# Redesigning a minibinder against a tRNA-guanine transglycosylase-like protein

The target was a tRNA-guanine(15) transglycosylase-like domain-containing protein from Pseudomonadota.

Target sequence: MDMFDCVMPTRNARNGHLFTSEGTVKIRNAKHRFDTRPLDEECDCHTCKSFSRGYLHHLDRCNEMLGSMLNTIHNLRYYQRVMADLRAAIEAGTLTTFVEGFYARRGLPVPPLSQP

Starting binder: DPFDFFSELRSALESDKAEAVFEFLRAIDRSDKSFYPLFKKADDRELLDEFLDDYAELHEQLGSIARLARNGDEEDLDLFFEFMKFLAREFPQ

Here is the predicted structure of the unmutated complex.
């Protein structure tokens, strides 16, 4: 089994699991049906600039191919942005602060570091 | 086991091989058999170009991160590795 197959922002996008700066959005949930907000107010991908959560919910409920494409564009952009921010934090010597902030925005504690 | 990938990535970084970052990107590409052909089949050039640009940028960022982590201290490498494991769980979920 190729374990690299487990790192798939695109698979989550096809299942309607969309990653945002505030945590994961499950677009199939009925609470999004009339939601006019973008997926992520901080994202500049085509999906976030052009479509609401309610519209994406509709596309998912109707099993439209466009929905999968838009979700994939967003999740890939989000992952790229996280990696770019991670790079910047490493270059600046602020990696610990970045990781702490990342978990805090999602309401999560920083996991303990592994010991040898 | 999803953590086997990150064990391989860590080993490659510790051995001065940046290729683990490239294999991470290849794993993403290999795992989406409907994703890349879907964009090409739909003949939506702007969406395809946006996808390809973000994919290329991701590859460049991961390569740069691997080089920077190699030159960092062991605590930074451990924190980087734990963060990458978190991202893998978030994304596959």

All structures and binding outcomes here are computer predictions, not measurements.

## Step 1: E90Q+F91I

After E90Q+F91I, the predicted affinity was higher, and both mutations were kept. In the binder's C-terminal loop, F91 had lain against target F19, Y78 and Y79 and made a backbone hydrogen bond to N12; I91 retained only F19. Just before it, E90 had grazed target F19 and T24, whereas Q90 made no lasting contact. Binder S31 gained a backbone hydrogen bond to target T10, but the thinner packing leaves the improvement largely unexplained.

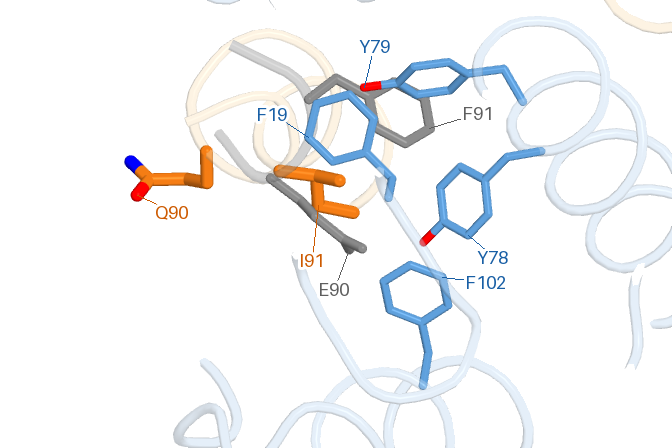
F91I and E90Q near target F19, Y78 and Y79, with the old binder laid onto the new pose, old side chains gray, new ones orange and target residues blue. Throughout, dashed lines are the polar contacts of just the one model drawn; the text goes by what most predictions agree on, which may be fewer bonds.

## Step 2: F39Y+L79F

The F39Y+L79F variant was predicted to bind far less tightly than the best design so far, and was dropped. Binder F39, in helix 2, had rested on target M69, T72 and I73, and binder L79, in helix 4, on target L95, T96 and V99. The variant could not be placed reliably. A hydroxyl on the first greasy patch or a ring on the second might have been responsible.

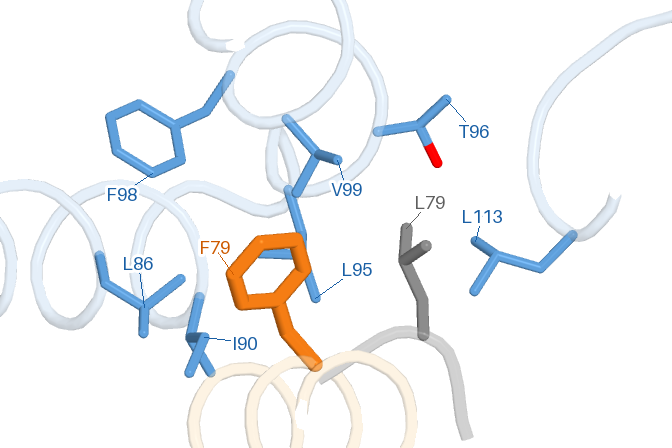
L79F laid onto the earlier design's pose, near target L95, T96 and V99.

## Step 3: D78W

Within the binder, D78W increased the predicted affinity and was carried forward. D78, in helix 4, had had no stable partner, while the tryptophan reached S114 and P116 in the target's C-terminal tail. Indole stacks well against proline, and the added buried surface probably outweighed the loss of binder S31's hydrogen bond to target T10.

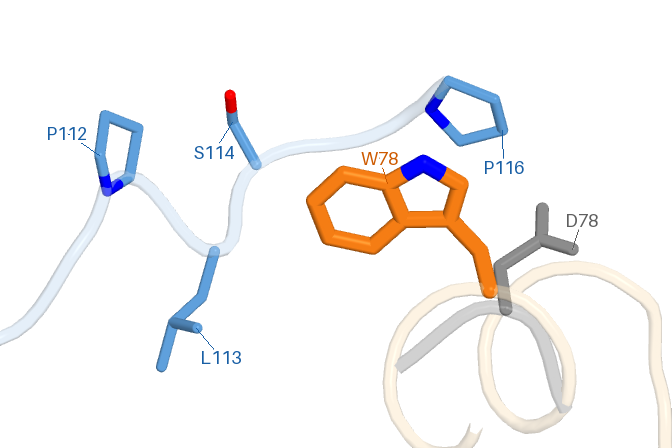
D78W beside target P112, L113, S114 and P116.

## Step 4: E8D+S31Y

Here is what E8D+S31Y did: it raised the predicted affinity, and both mutations stayed. Binder position 8, in helix 1, made no persistent contact with either side chain. In helix 2, S31 had brushed target T10, and Y31 brushed T72 instead. Elsewhere, binder E75 gained a hydrogen bond to the backbone of target Q115, and binder F35 left target R14. The tyrosine, being at the interface, seemed the likelier contributor.

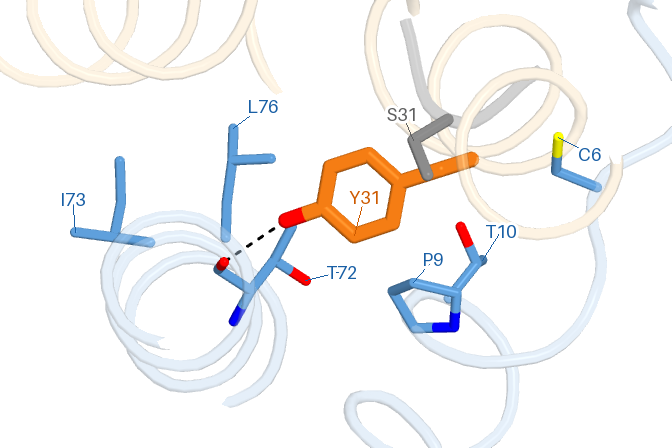
S31Y near target P9, T10, T72 and L76.

## Step 5: L68K

Basically, L68K pushed predicted binding downward, and it was discarded. L68, in binder helix 3, had leaned on target E91. A lysine might have paired with that glutamate, but it found no regular partner. The binder shifted, gaining contacts through its F5 while helix 3 lost packing on target L76, A84 and R87. Leucine's compact nonpolar surface seems to have helped seat this helix.

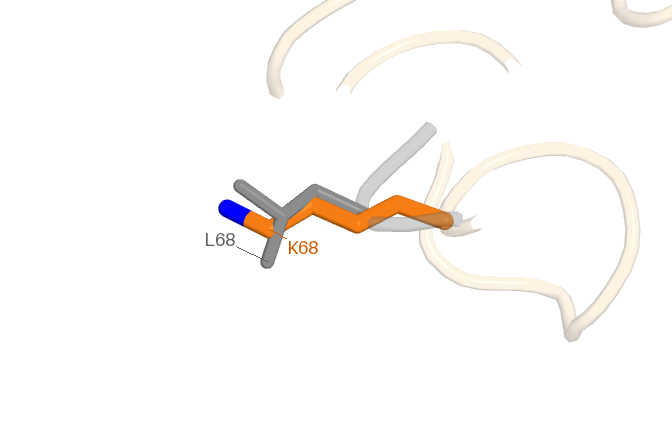
L68K with the old binder laid onto the new pose, and no target residue near enough to draw.

## Step 6: R26L+F39Y

After R26L+F39Y, the predicted affinity was much lower, so neither was kept. Binder position 26, in helix 2, engaged the target neither before nor after. Y39 still touched target M69 and T72 and hydrogen-bonded to the M69 backbone, but lost I73. With F39Y now in two poor variants, I suspected that its hydroxyl was costly to bury, although it was never tested alone.

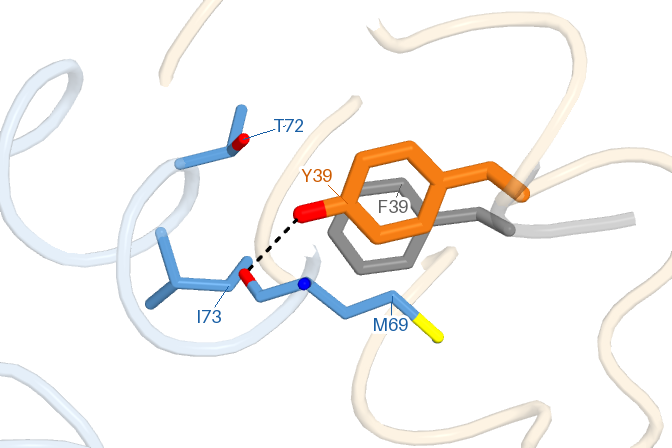
F39Y against target M69, T72 and I73.

## Step 7: F24R+F35W

The modelled complex with F24R+F35W was far weaker than with the best design so far, and the pair was rejected. In binder helix 2, F24 had met target Y79, and F35 target T72. Neither replacement held a contact, and the binder moved, loosening its grip on target M83 and the tail. Either a charge in place of a ring or an oversized indole could have unseated it.

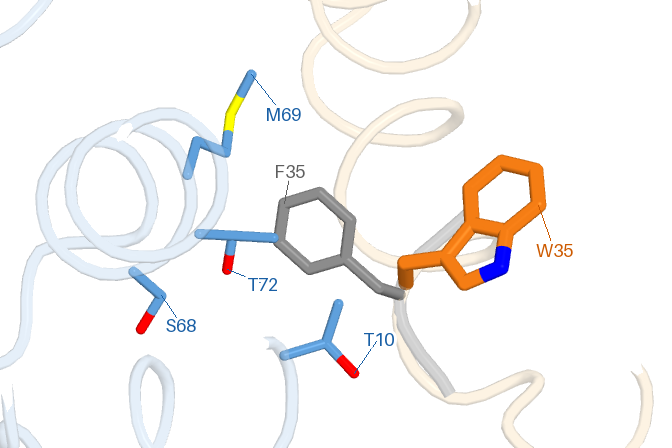
F35W near target T10, S68, M69 and T72.

## Step 8: Y31Q

Within the binder, Y31Q sharply decreased the predicted affinity, so the tyrosine stayed. Y31 had only skimmed target T72, yet with glutamine no dependable binding mode emerged. So light a contact hardly explains that result. The ring may have filled space or steadied helix 2, which would also fit the gain in step 4.

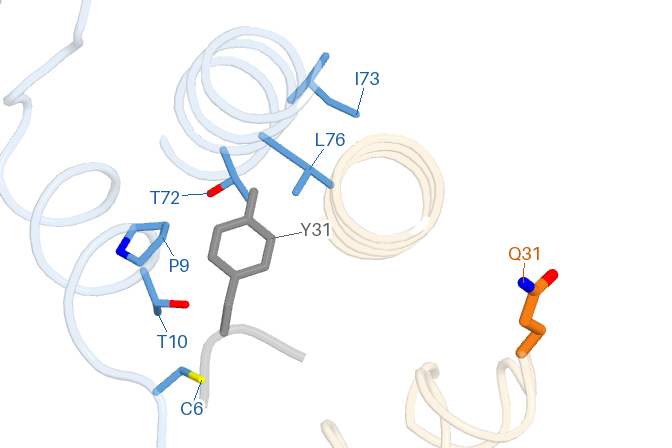
Y31Q laid onto the earlier design's pose, near target P9, T10, T72 and L76.

## Step 9: M84V

Here is what M84V did: it lowered the predicted affinity greatly, and was set aside. M84, in binder helix 4, had nestled against target M83. Valine lost that contact, and binder S64 came off target R87. Valine is short and β-branched, so it probably lacked the reach while also suiting the helix less well.

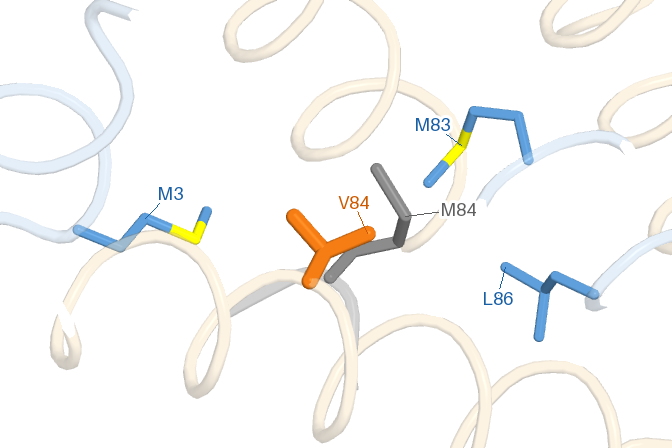
M84V near target M3, M83 and L86.

## Step 10: A27V+F80Y

Basically, A27V+F80Y drove predicted binding steeply downward, and neither mutation survived. A27, in binder helix 2, had just touched target D5, C6 and V7, and valine did not stay in contact. Binder position 80, in helix 4, sat on target L86 with either ring, while binder E75 lost its bond to target Q115. These modest changes do not explain the drop; crowding by valine or a buried hydroxyl might.

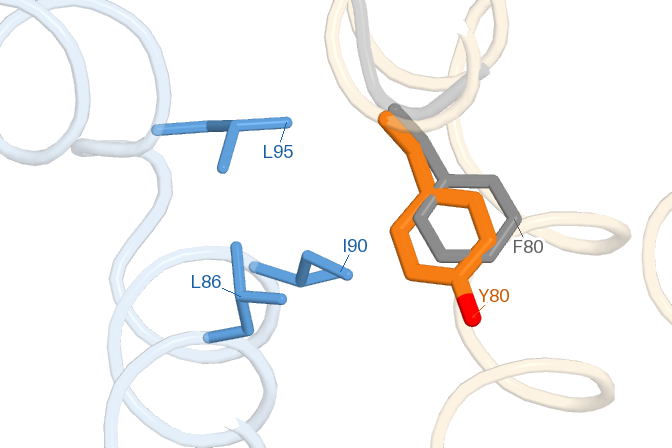
F80Y beside target L86, I90 and L95.

## Step 11: E75T

After E75T, the predicted affinity was far lower, and glutamate was retained. E75, in binder helix 4, had hydrogen-bonded to the backbone of target Q115, whereas threonine made no sustained contact. The long carboxylate side chain presumably tethered the target's tail from a distance that threonine could not span.

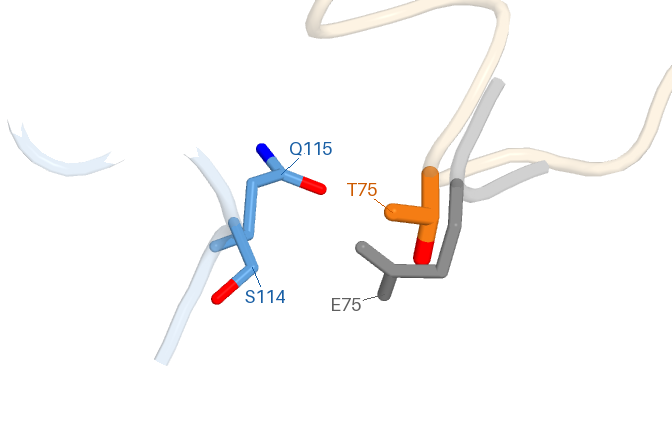
E75T next to target S114 and Q115.

## Step 12: L58S

The L58S variant was predicted to bind much less tightly than the best design so far, and was abandoned. L58, in binder helix 3, had covered target Y79, Q80 and M83; serine held none of them. The binder settled differently, and helix 2 lost contacts with target M65, M69 and T72. Removing hydrophobic bulk from the middle of the interface apparently disturbed the whole arrangement.

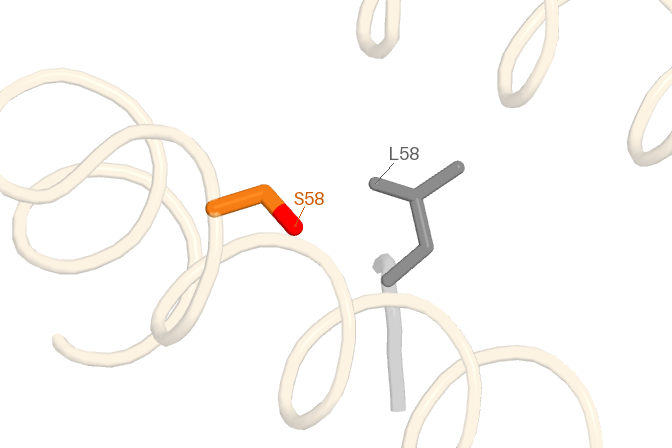
L58S with the old binder laid onto the new pose, and no target residue within drawing range.

## Step 13: E57D+Q61V

Within the binder, E57D+Q61V greatly decreased the predicted affinity and was not adopted. Along helix 3, E57 had lain on target Q80, and Q61 on target M83 and A84. The variant's placement was too uncertain to read new contacts. Both replacements are shorter and poorer helix formers, so either could have cost reach or stability.

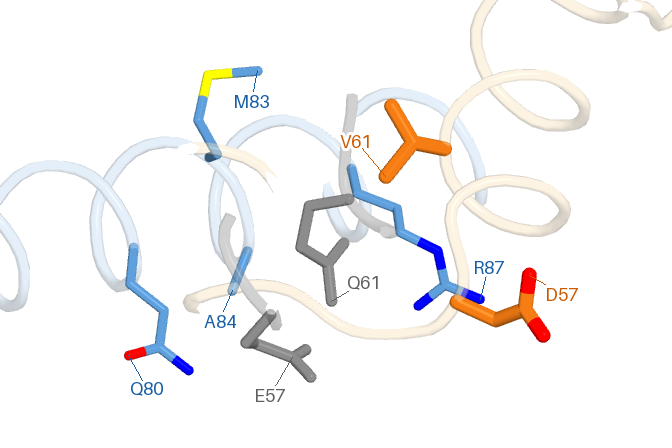
Q61V and E57D near target Q80, M83, A84 and R87.

## Step 14: D76I+W78S

Here is what D76I+W78S did: it cut the predicted affinity severely, and both were discarded. In binder helix 4, D76 had rested against target L95, which isoleucine scarcely reached despite being greasier. Serine gave up W78's contacts with target L113, S114 and Q115. The binder shifted and its E75 let go of target Q115. Release of the tail may have mattered, but D76I could also have been responsible.

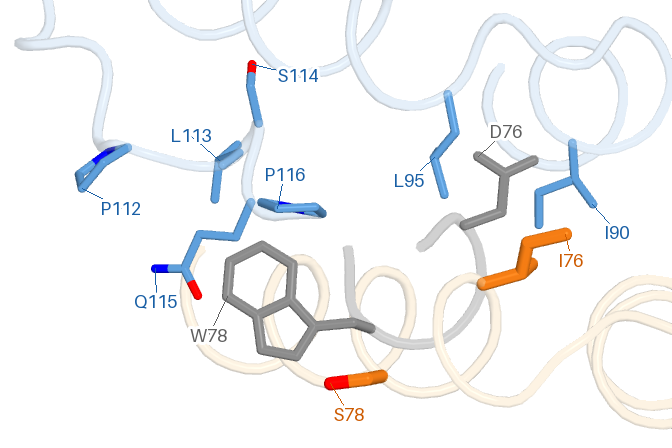
W78S and D76I near target L95 and the stretch from P112 to P116.

## Step 15: L58I+S64K

Basically, L58I+S64K pushed predicted binding upward, and both mutations were carried forward. In binder helix 3, I58 kept target Y79 and Q80 and exchanged M83 for L76, preserving the hydrophobic bulk that serine had lacked. K64 lay against target R87 as S64 had, despite the like charges. Binder Q61 gained a hydrogen bond to target R87, and binder L87 reached target V82. The helix probably seated better, though the credit cannot be divided.

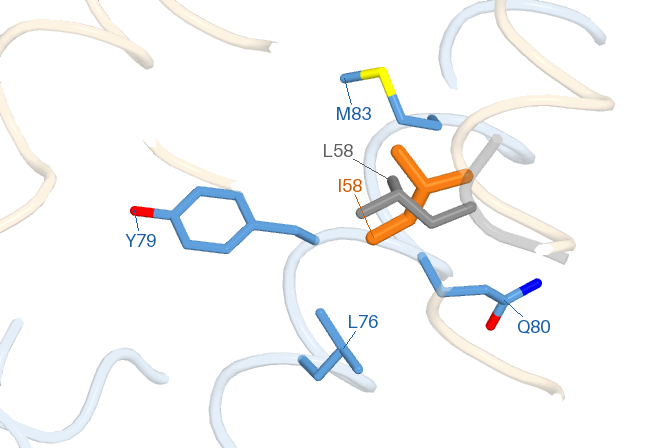
L58I against target L76, Y79, Q80 and M83.

## Step 16: F39L+W78V

After F39L+W78V, the predicted affinity was about the same, so the best design so far stood. Binder L39 kept target M69 but lost T72 and I73, and binder V78 gave up the tail from L113 to P116. Meanwhile, binder I28 gained target L76, and binder Y31 gained target T10 and Y79, perhaps compensating. Neither original ring was therefore indispensable, at least in this combination of smaller nonpolar replacements.

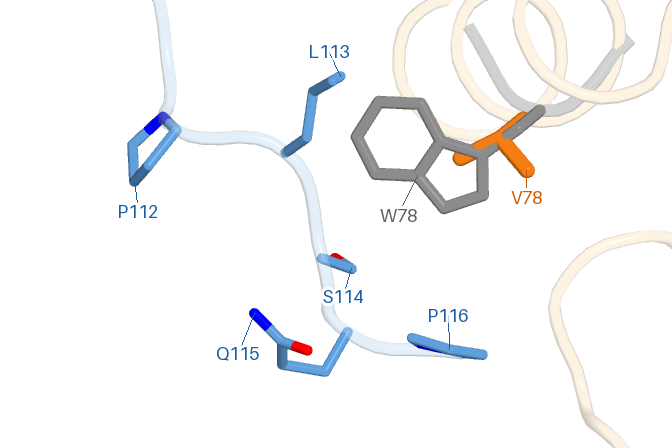
W78V beside target P112 through P116.

## Step 17: F24W+L79F

The F24W+L79F complex was predicted to be far weaker than that of the best design so far, and was dropped. Binder F24 had contacted target Y79 and M83, and binder L79 had fitted among target L95, T96, V99 and L113. With both enlarged, no convincing pose was found. L79F had now appeared in two heavy losses, suggesting a tight pocket, though each time with another suspect mutation.

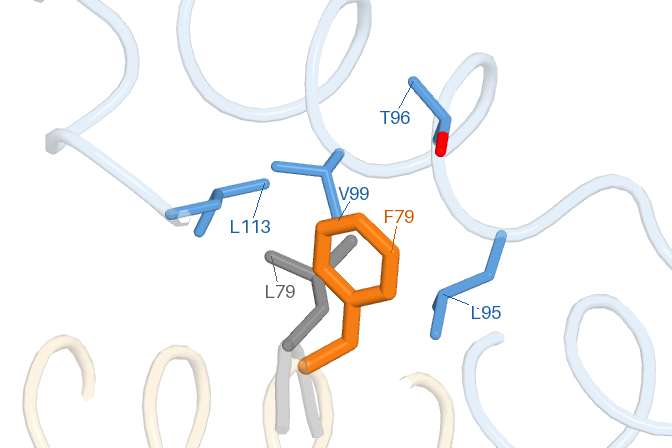
L79F among target L95, T96, V99 and L113.

## Step 18: L79E+F83W

Within the binder, L79E+F83W reduced the predicted affinity drastically and was rejected. Both sites are in helix 4, where L79 had filled the pocket just described and F83 was enclosed by target V82, L86, F98, V99, F102 and Y103. The variant had no trustworthy placement. Burying a carboxylate or forcing in a larger ring could each account for that.

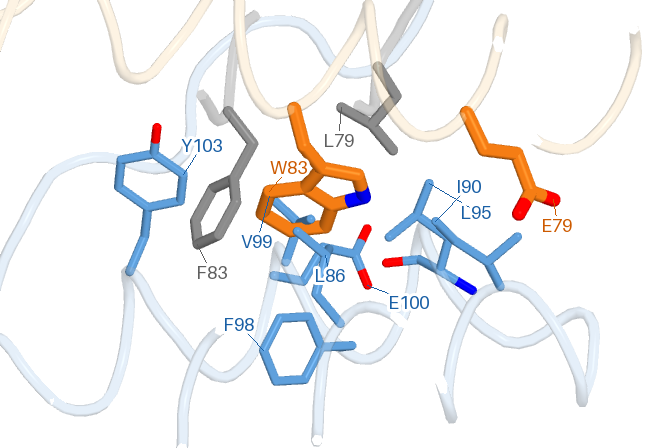
F83W and L79E laid onto the earlier design's pose, near target L86, L95, F98, V99 and Y103.

## The best design overall

The best design came from step 15 and carried E8D+S31Y+L58I+S64K+D78W+E90Q+F91I. It was predicted to bind far better than the starting binder, with a confidently modelled interface in which binder Y31 hydrogen-bonded to target N75.

Final binder: DPFDFFSDLRSALESDKAEAVFEFLRAIDRYDKSFYPLFKKADDRELLDEFLDDYAEIHEQLGKIARLARNGDEEDLWLFFEFMKFLARQIPQ

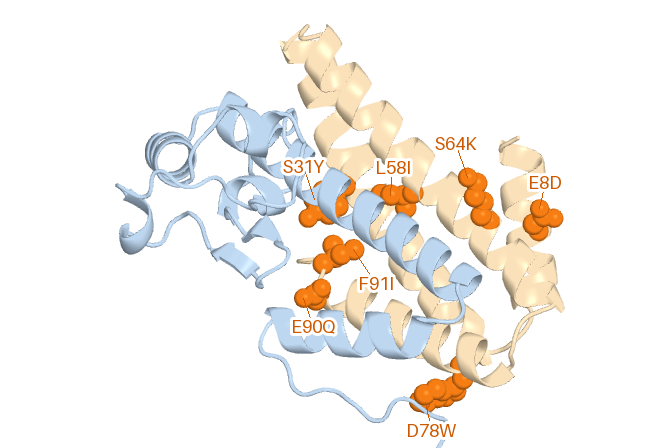
The whole final complex, with the target pale blue, the binder pale orange and side chains that differ from the start as orange spheres.

## What this target wants from a binder

The predictions favored a broad hydrophobic face across binder helices 2, 3 and 4. In helix 2, that meant nonpolar residues at 35, 38 and 39 over target M65, M69 and T72, with F24 on target Y79 and tyrosine at 31. In helix 3, it meant leucine or isoleucine at 58 against target Y79 and Q80, and leucine at 68. In helix 4, binder L79 and F83 filled the hydrophobic surface around target V99, and binder M84 reached target M83.

Polar contacts bordered this face: binder E50 and D54 formed salt bridges with target R77, binder Q61 bonded to target R87, and binder E75 held the target's tail by its backbone. Tryptophan at binder 78 improved on aspartate, although valine was tolerated alongside F39L.

The clearest things to avoid, each predicted to weaken binding on its own, were Y31Q, L58S, L68K, E75T and M84V. With less certainty, because they were only tried in pairs, the predictions also disfavored hydroxyls at binder 39 and 80, larger rings at 24, 35, 79 and 83, charges at 24 and 79, and shorter side chains at 57 and 61.